# Tuning a minibinder against a bacterial Clan AA aspartic protease

The surface this binder covers on a bacterial Clan AA aspartic protease is mostly beta strand, with hydrophobic side chains lying among charged ones. The binder is a small protein of 69 residues, folded into three helices.

Target sequence: MFLKGHITEDLEPILNDLFILGKSGSKLPLHAILDTGFNGELALPMKLKSSSQLSPLGVKSFELANGQIVQQEIFLATLLIDKKRFPVEATLTHSTTALIGMELIRNRVSIFNLKTNKISVR

Starting binder: GKDFFEAFAEIYDPEELKRLLKSFADHIEELERMKEENDDPEFNEYMEARIERYKEIYAYLLEEYKKKR

The predicted pose of the binder on its target:
Amino acid sequence: MFLKGHITEDLEPILNDLFILGKSGSKLPLHAILDTGFNGELALPMKLKSSSQLSPLGVKSFELANGQIVQQEIFLATLLIDKKRFPVEATLTHSTTALIGMELIRNRVSIFNLKTNKISVR
Amino acid sequence: GKDFFEAFAEIYDPEELKRLLKSFADHIEELERMKEENDDPEFNEYMEARIERYKEIYAYLLEEYKKKR
């Protein structure tokens, strides 16, 4: 089992017990949605940038729905999942909610069970 | 979508490419060490895929650096 979560009454697929590694070796809790509309690995809330252990990787270009191209910084970060360290690529978001995207769950089986309100990624 | 890490070579000067090459080399080394320190098959499979991706990016950036220095 890689990731576990639940679906809220507002149909938000929230991941349980997800943390990011902090600068002092601390673990910082993430309020994160498993978002099939996000093609990256992690979108990290801006408020956590200064406290997270991040290593710059460069700049990535994104095309918005209106055709505009924007550039975003990319970092190497570390997710803590079931006490294991998973290096991930992170972009920043202005939202207070983190996103876990399709690239992180590539080659895995993901189940959204709306009868039981459980999410699993194997 | 195309891999925009490969697009870095088009926007760089050689000193920026050199720093990026060192960054990827350092990250690959750290990931190899983390894999060696863990005997969990699922974790090792994840790390192998990421190391392979970063080695491919490194090789591409190195070729672009050689063309422009």

All structures and effects on binding here are computed estimates, not measurements. Each round mutates the running best, which begins as the starting binder.

## Round 1: E42I

Problem: Suppose someone swaps in E42I. Is that an upgrade for binding?

Solution: No, the prediction is more of a wash. On helix 3, binder E42 only grazes target R108 and R122, and isoleucine likewise just brushes R108. The mutation is dropped.

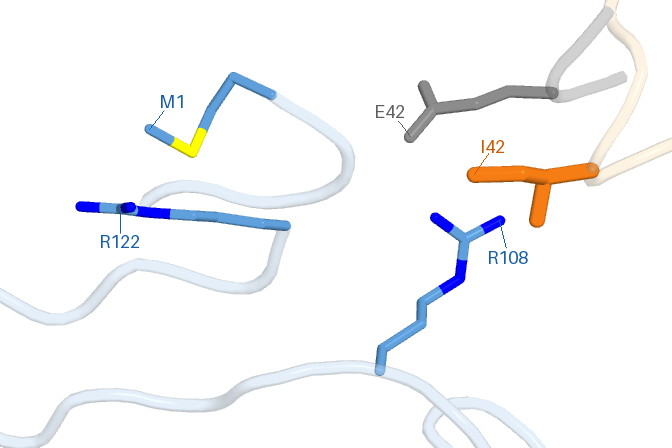
E42I beside target M1, R108 and R122, with the old side chain gray, the new one orange and target residues blue. Only one of the repeated predictions is pictured each time, with dashes for its possible hydrogen bonds; the text goes by what most predictions agree on, which may be fewer bonds.

## Round 2: R50N+Y54R

Problem: Does the R50N+Y54R variant still hold onto the target as well?

Solution: No, it is predicted to hold less well. On helix 3, binder R50 forms salt bridges with target E41 and E89, rests against P87 and hydrogen-bonds to its backbone. Binder Y54 hydrogen-bonds to target E89. The variant cannot be placed reliably, and neither mutation can be blamed alone.

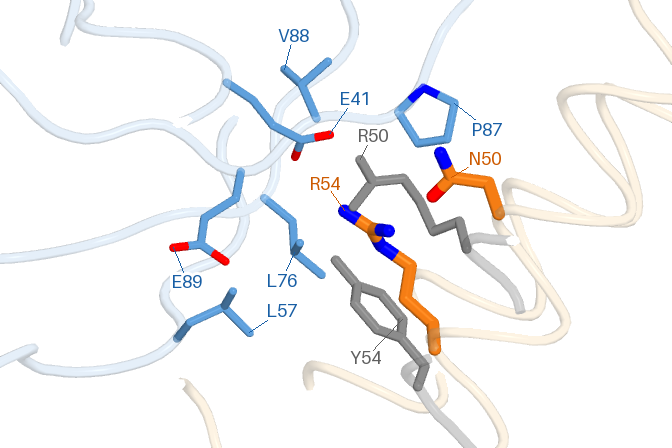
R50N+Y54R near target E41, P87 and E89.

## Round 3: Y46M

Problem: Would Y46M compromise the binder's hold?

Solution: Unlikely; the modelled hold stays about the same. Binder Y46, on helix 3, lies against target F86 and L104 and hydrogen-bonds to the P87 backbone. Methionine merely skims L104, and binder R50 stops packing against target P87. The contacts don't explain why these losses cost so little. Tyrosine stays.

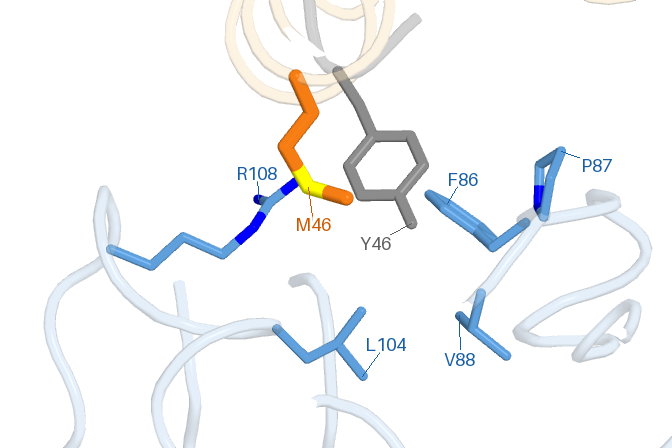
Y46M near target F86, P87 and L104.

## Round 4: Y54W

Problem: Suppose Y54W goes in. Is that an upgrade?

Solution: No, a predicted downgrade. Tryptophan lacks the hydroxyl that binder Y54 offers target E89, and its larger ring may fit poorly, though there is no dependable structure to check.

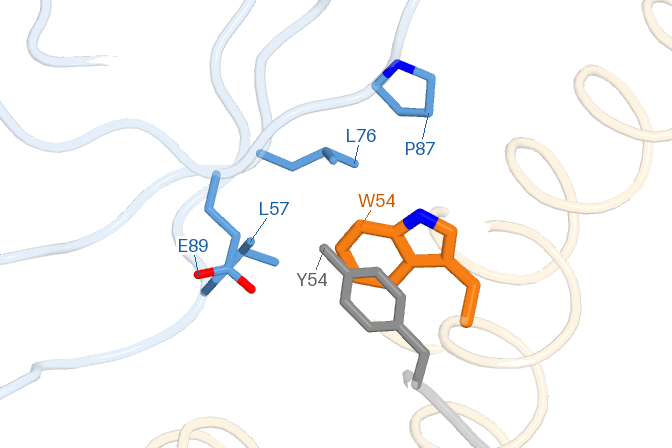
Y54W among target L57, L76, P87 and E89.

## Round 5: E42R

Problem: Does the E42R variant hold on as well as before?

Solution: Yes, about as well in the model. The new arginine hydrogen-bonds to the backbone of target R122 but sits near positively charged target R108, so attraction and repulsion may cancel. The starting binder remains the running best.

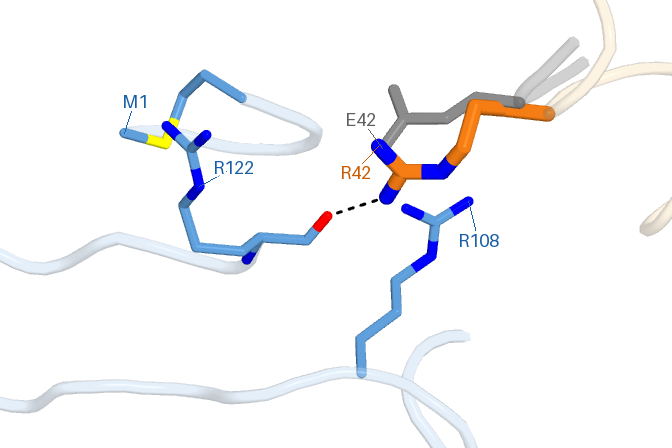
E42R beside target M1, R108 and R122.

## Round 6: F4N

Problem: Is F4N likely to compromise the hold?

Solution: No, the hold is predicted to tighten. In the binder's opening loop, F4 leans on target K60. Asparagine keeps that contact, adds target S61 and hydrogen-bonds to its backbone, although binder F8 loses touch with target V59. A small amide plausibly suits this strand's exposed backbone better than a ring does. F4N is carried forward.

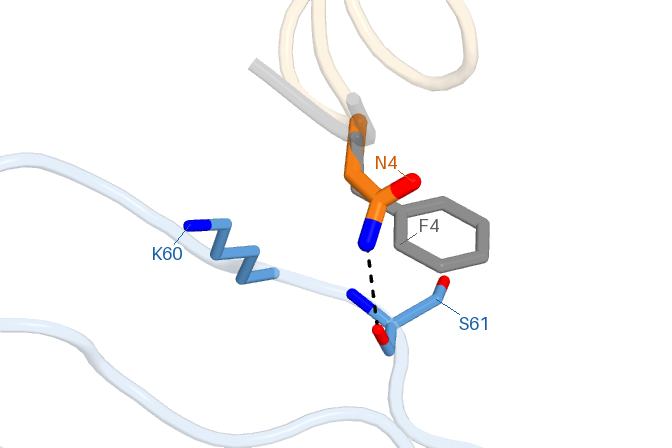
F4N next to target K60 and S61.

## Round 7: D40W+Y46L

Problem: Suppose D40W+Y46L is added. Does binding get an upgrade?

Solution: No, a large computed downgrade, with no trustworthy bound structure. Tryptophan cannot keep the salt bridge from binder loop residue D40 to target K84, and leucine cannot make Y46's hydrogen bond. Methionine is tolerated at binder position 46, so losing that bond is probably not the whole explanation.

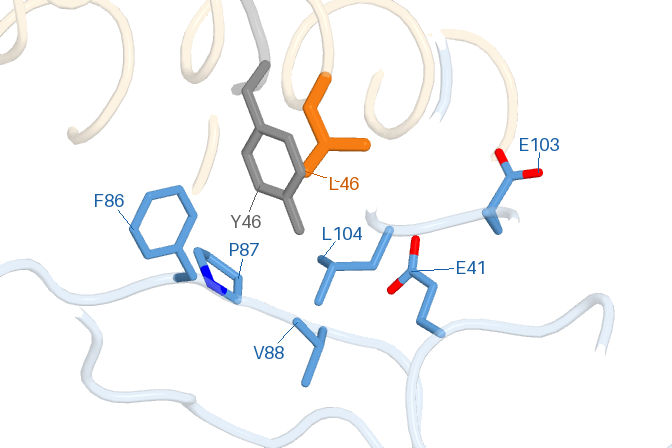
Y46L near target E41, F86, P87 and L104.

## Round 8: K2R

Problem: Does the K2R variant grip the target as well as the running best?

Solution: Yes, the predicted grip is much the same. Neither side chain at this loop position steadily touches the target. Binder Y54 picks up a contact with target L76, without evident benefit, and K2 stays.

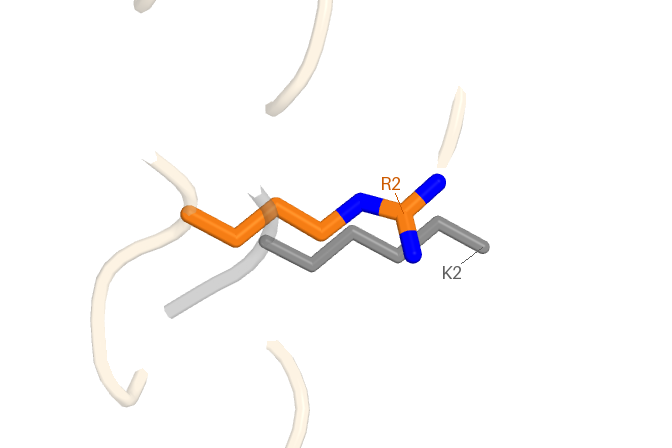
K2R, with no target residue close enough to draw.

## Round 9: Y54R

Problem: Would Y54R on its own compromise the hold?

Solution: Yes, severely, according to the prediction. Arginine might seem a natural partner for target E89, but no reliable complex emerges. Together with the tryptophan result, this suggests that tyrosine's particular shape and hydroxyl matter here.

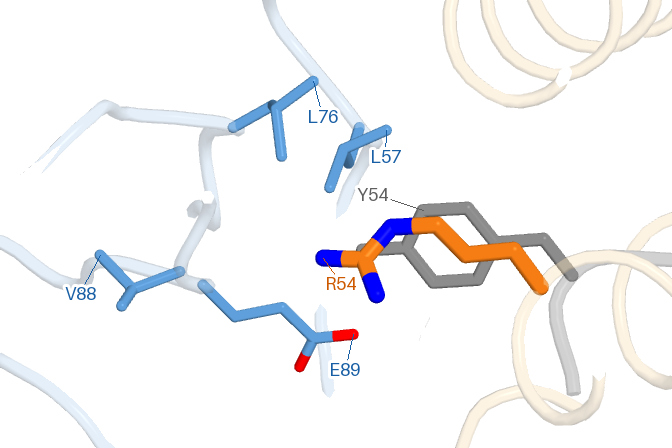
Y54R among target L57, L76, V88 and E89.

## Round 10: D3Q+E42Y

Problem: Suppose someone introduces D3Q+E42Y. Is that an upgrade?

Solution: No, a modelled downgrade. In the running best, binder E42 now forms a salt bridge with target R108, which tyrosine only grazes. Binder loop position 3 also loses its faint contact with target K60. Binder F8 and L20 gain contacts with target V59 and L57 respectively, but removing two acids near basic target residues may cost more.

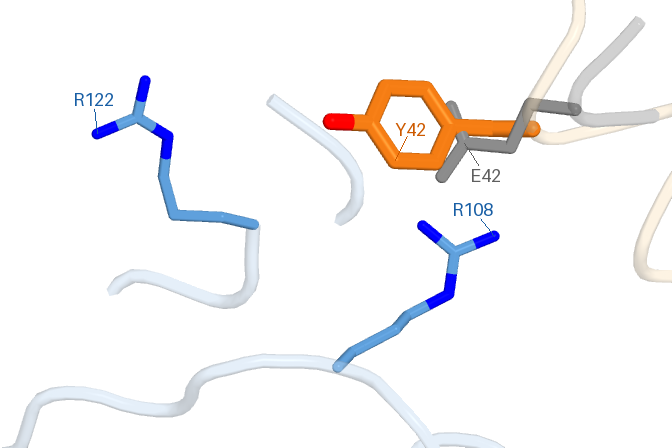
E42Y beside target R108 and R122.

## Round 11: Y12F

Problem: Does the Y12F variant still hold on as well?

Solution: No, it is expected to hold less well. Binder loop residue Y12 lightly touches target G58 and V59. Phenylalanine settles against V59, as does binder F8, while binder N4 and A7 gain interactions with target K60. These added contacts don't account for the decline.

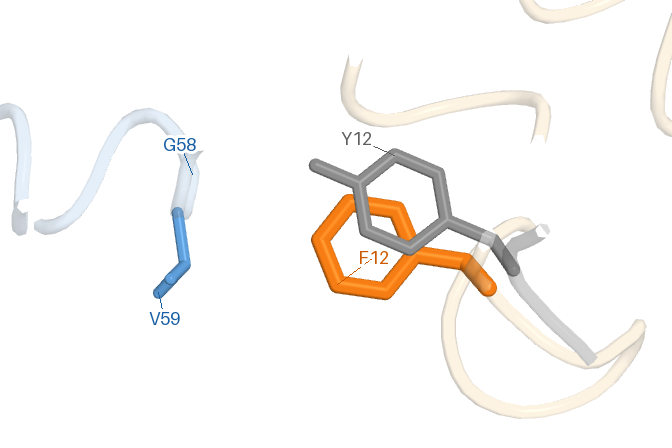
Y12F next to target G58 and V59.

## Round 12: R53E

Problem: Is R53E likely to compromise the binder's grip?

Solution: Yes, the predicted loss is large. On helix 3, binder R53 forms a salt bridge with target E89, despite lying near positive K60. The variant has no dependable placement, but glutamate would presumably repel E89.

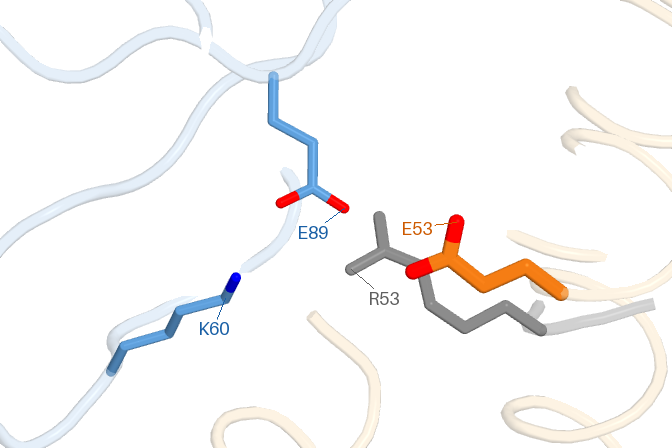
R53E near target K60 and E89.

## Round 13: Y54W

Problem: Suppose Y54W returns, now with F4N present. Is it an upgrade?

Solution: No, a steep predicted downgrade. Again the binder cannot be positioned with confidence, which suggests that an aromatic ring alone cannot stand in for tyrosine beside target E89.

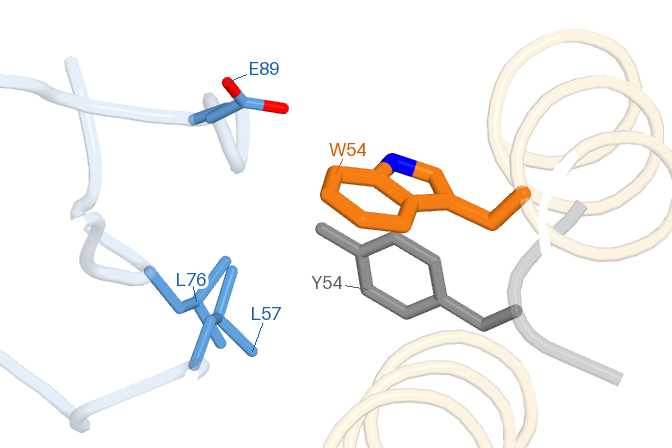
Y54W near target L57, L76 and E89.

## Round 14: R50I

Problem: Does the R50I variant keep as good a hold?

Solution: No, its computed hold is far weaker, and its binding position is uncertain. Short, uncharged isoleucine cannot bridge to target E41 and E89, which probably leaves this acidic patch short of a partner.

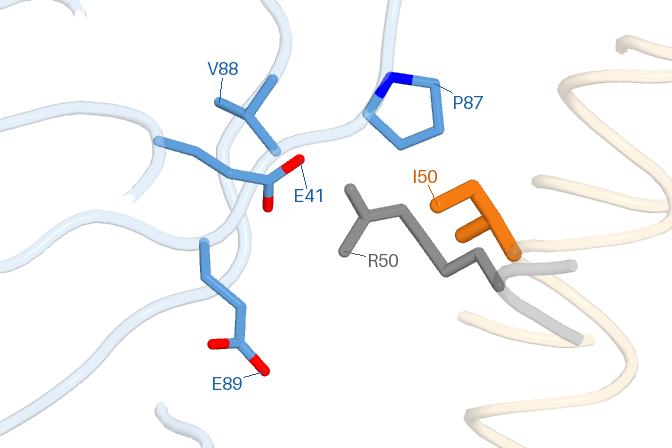
R50I near target E41, P87, V88 and E89.

## Round 15: F5K

Problem: Would F5K compromise the hold?

Solution: Unlikely; the modelled hold tightens. Binder loop residue F5 rests on target L57 and G58, whereas lysine makes no lasting contact. Elsewhere, binder A7 meets target K60 and binder R53 gains a salt bridge with target E41, while binder R50 stops packing against target P87. The benefit may be indirect, through a shift in how the binder sits. F5K joins the running best.

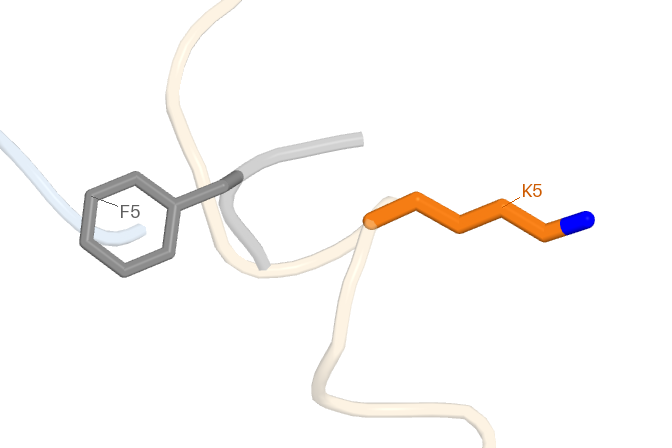
F5K, with the old binder laid onto the new pose and no target residue close enough to draw.

## Round 16: H27V+R50K

Problem: Suppose someone swaps in H27V+R50K. Is that an upgrade?

Solution: Yes, a large predicted upgrade. On helix 2, valine keeps histidine's contacts with target L57 and L76 but not S55, and plausibly suits those leucines better. Lysine retains only the salt bridge to target E41, yet preserves the charge that asparagine and isoleucine remove. Binder Y46 gains a hydrogen bond to target E41, while binder D40 and R53 lose their bridges to target K84 and E41 respectively. Both mutations are kept, and their contributions cannot be separated.

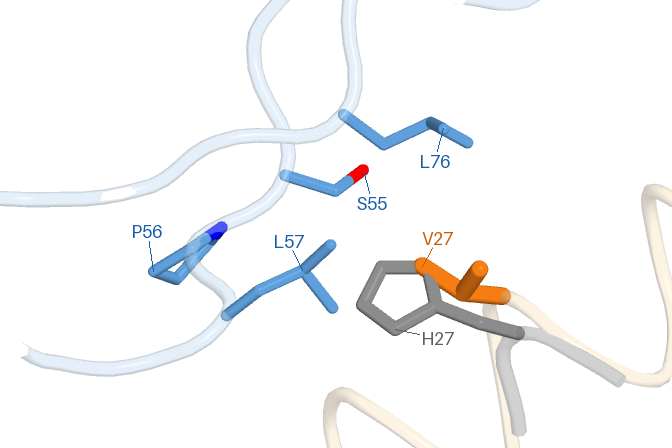
H27V among target S55, P56, L57 and L76.

## What this target wants from a binder

The overall best design carries F4N+F5K+H27V+R50K and is predicted to bind far better than the start.

Final binder: GKDNKEAFAEIYDPEELKRLLKSFADVIEELERMKEENDDPEFNEYMEAKIERYKEIYAYLLEEYKKKR

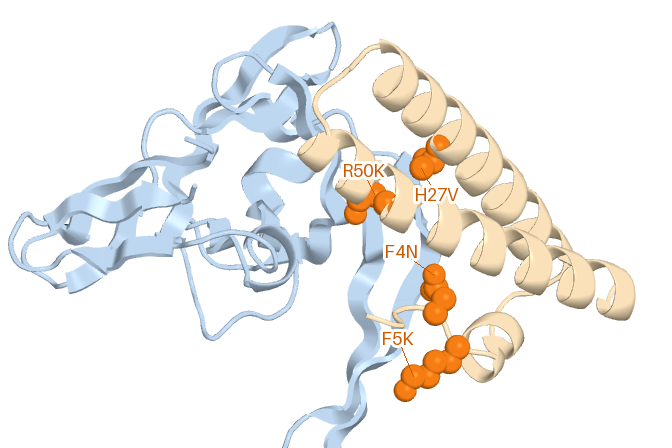
The final complex, with the target pale blue, the binder pale orange and side chains that differ from the start as orange spheres.

The predictions favor hydrophobic cover over two patches. Binder L20, F24 and V27 gather around target L57, while binder L31, M34, F43, Y46 and M47 cover the region of target F86 and P87.

They also favor matched charges along helix 3: binder K50 facing target E41, binder R53 facing target E89 and, less decisively, binder E42 facing target R108. Tyrosine is preferred at binder positions 12 and 54. In the final model, the first hydrogen-bonds to the backbone of target V59, and the second lies against target L57 instead of bonding to E89. At binder positions 4 and 5, polar side chains fare better than phenylalanine.

The changes to avoid, on these predictions, are removing the positive charge at binder position 50, reversing it at 53, and putting tryptophan or arginine at 54.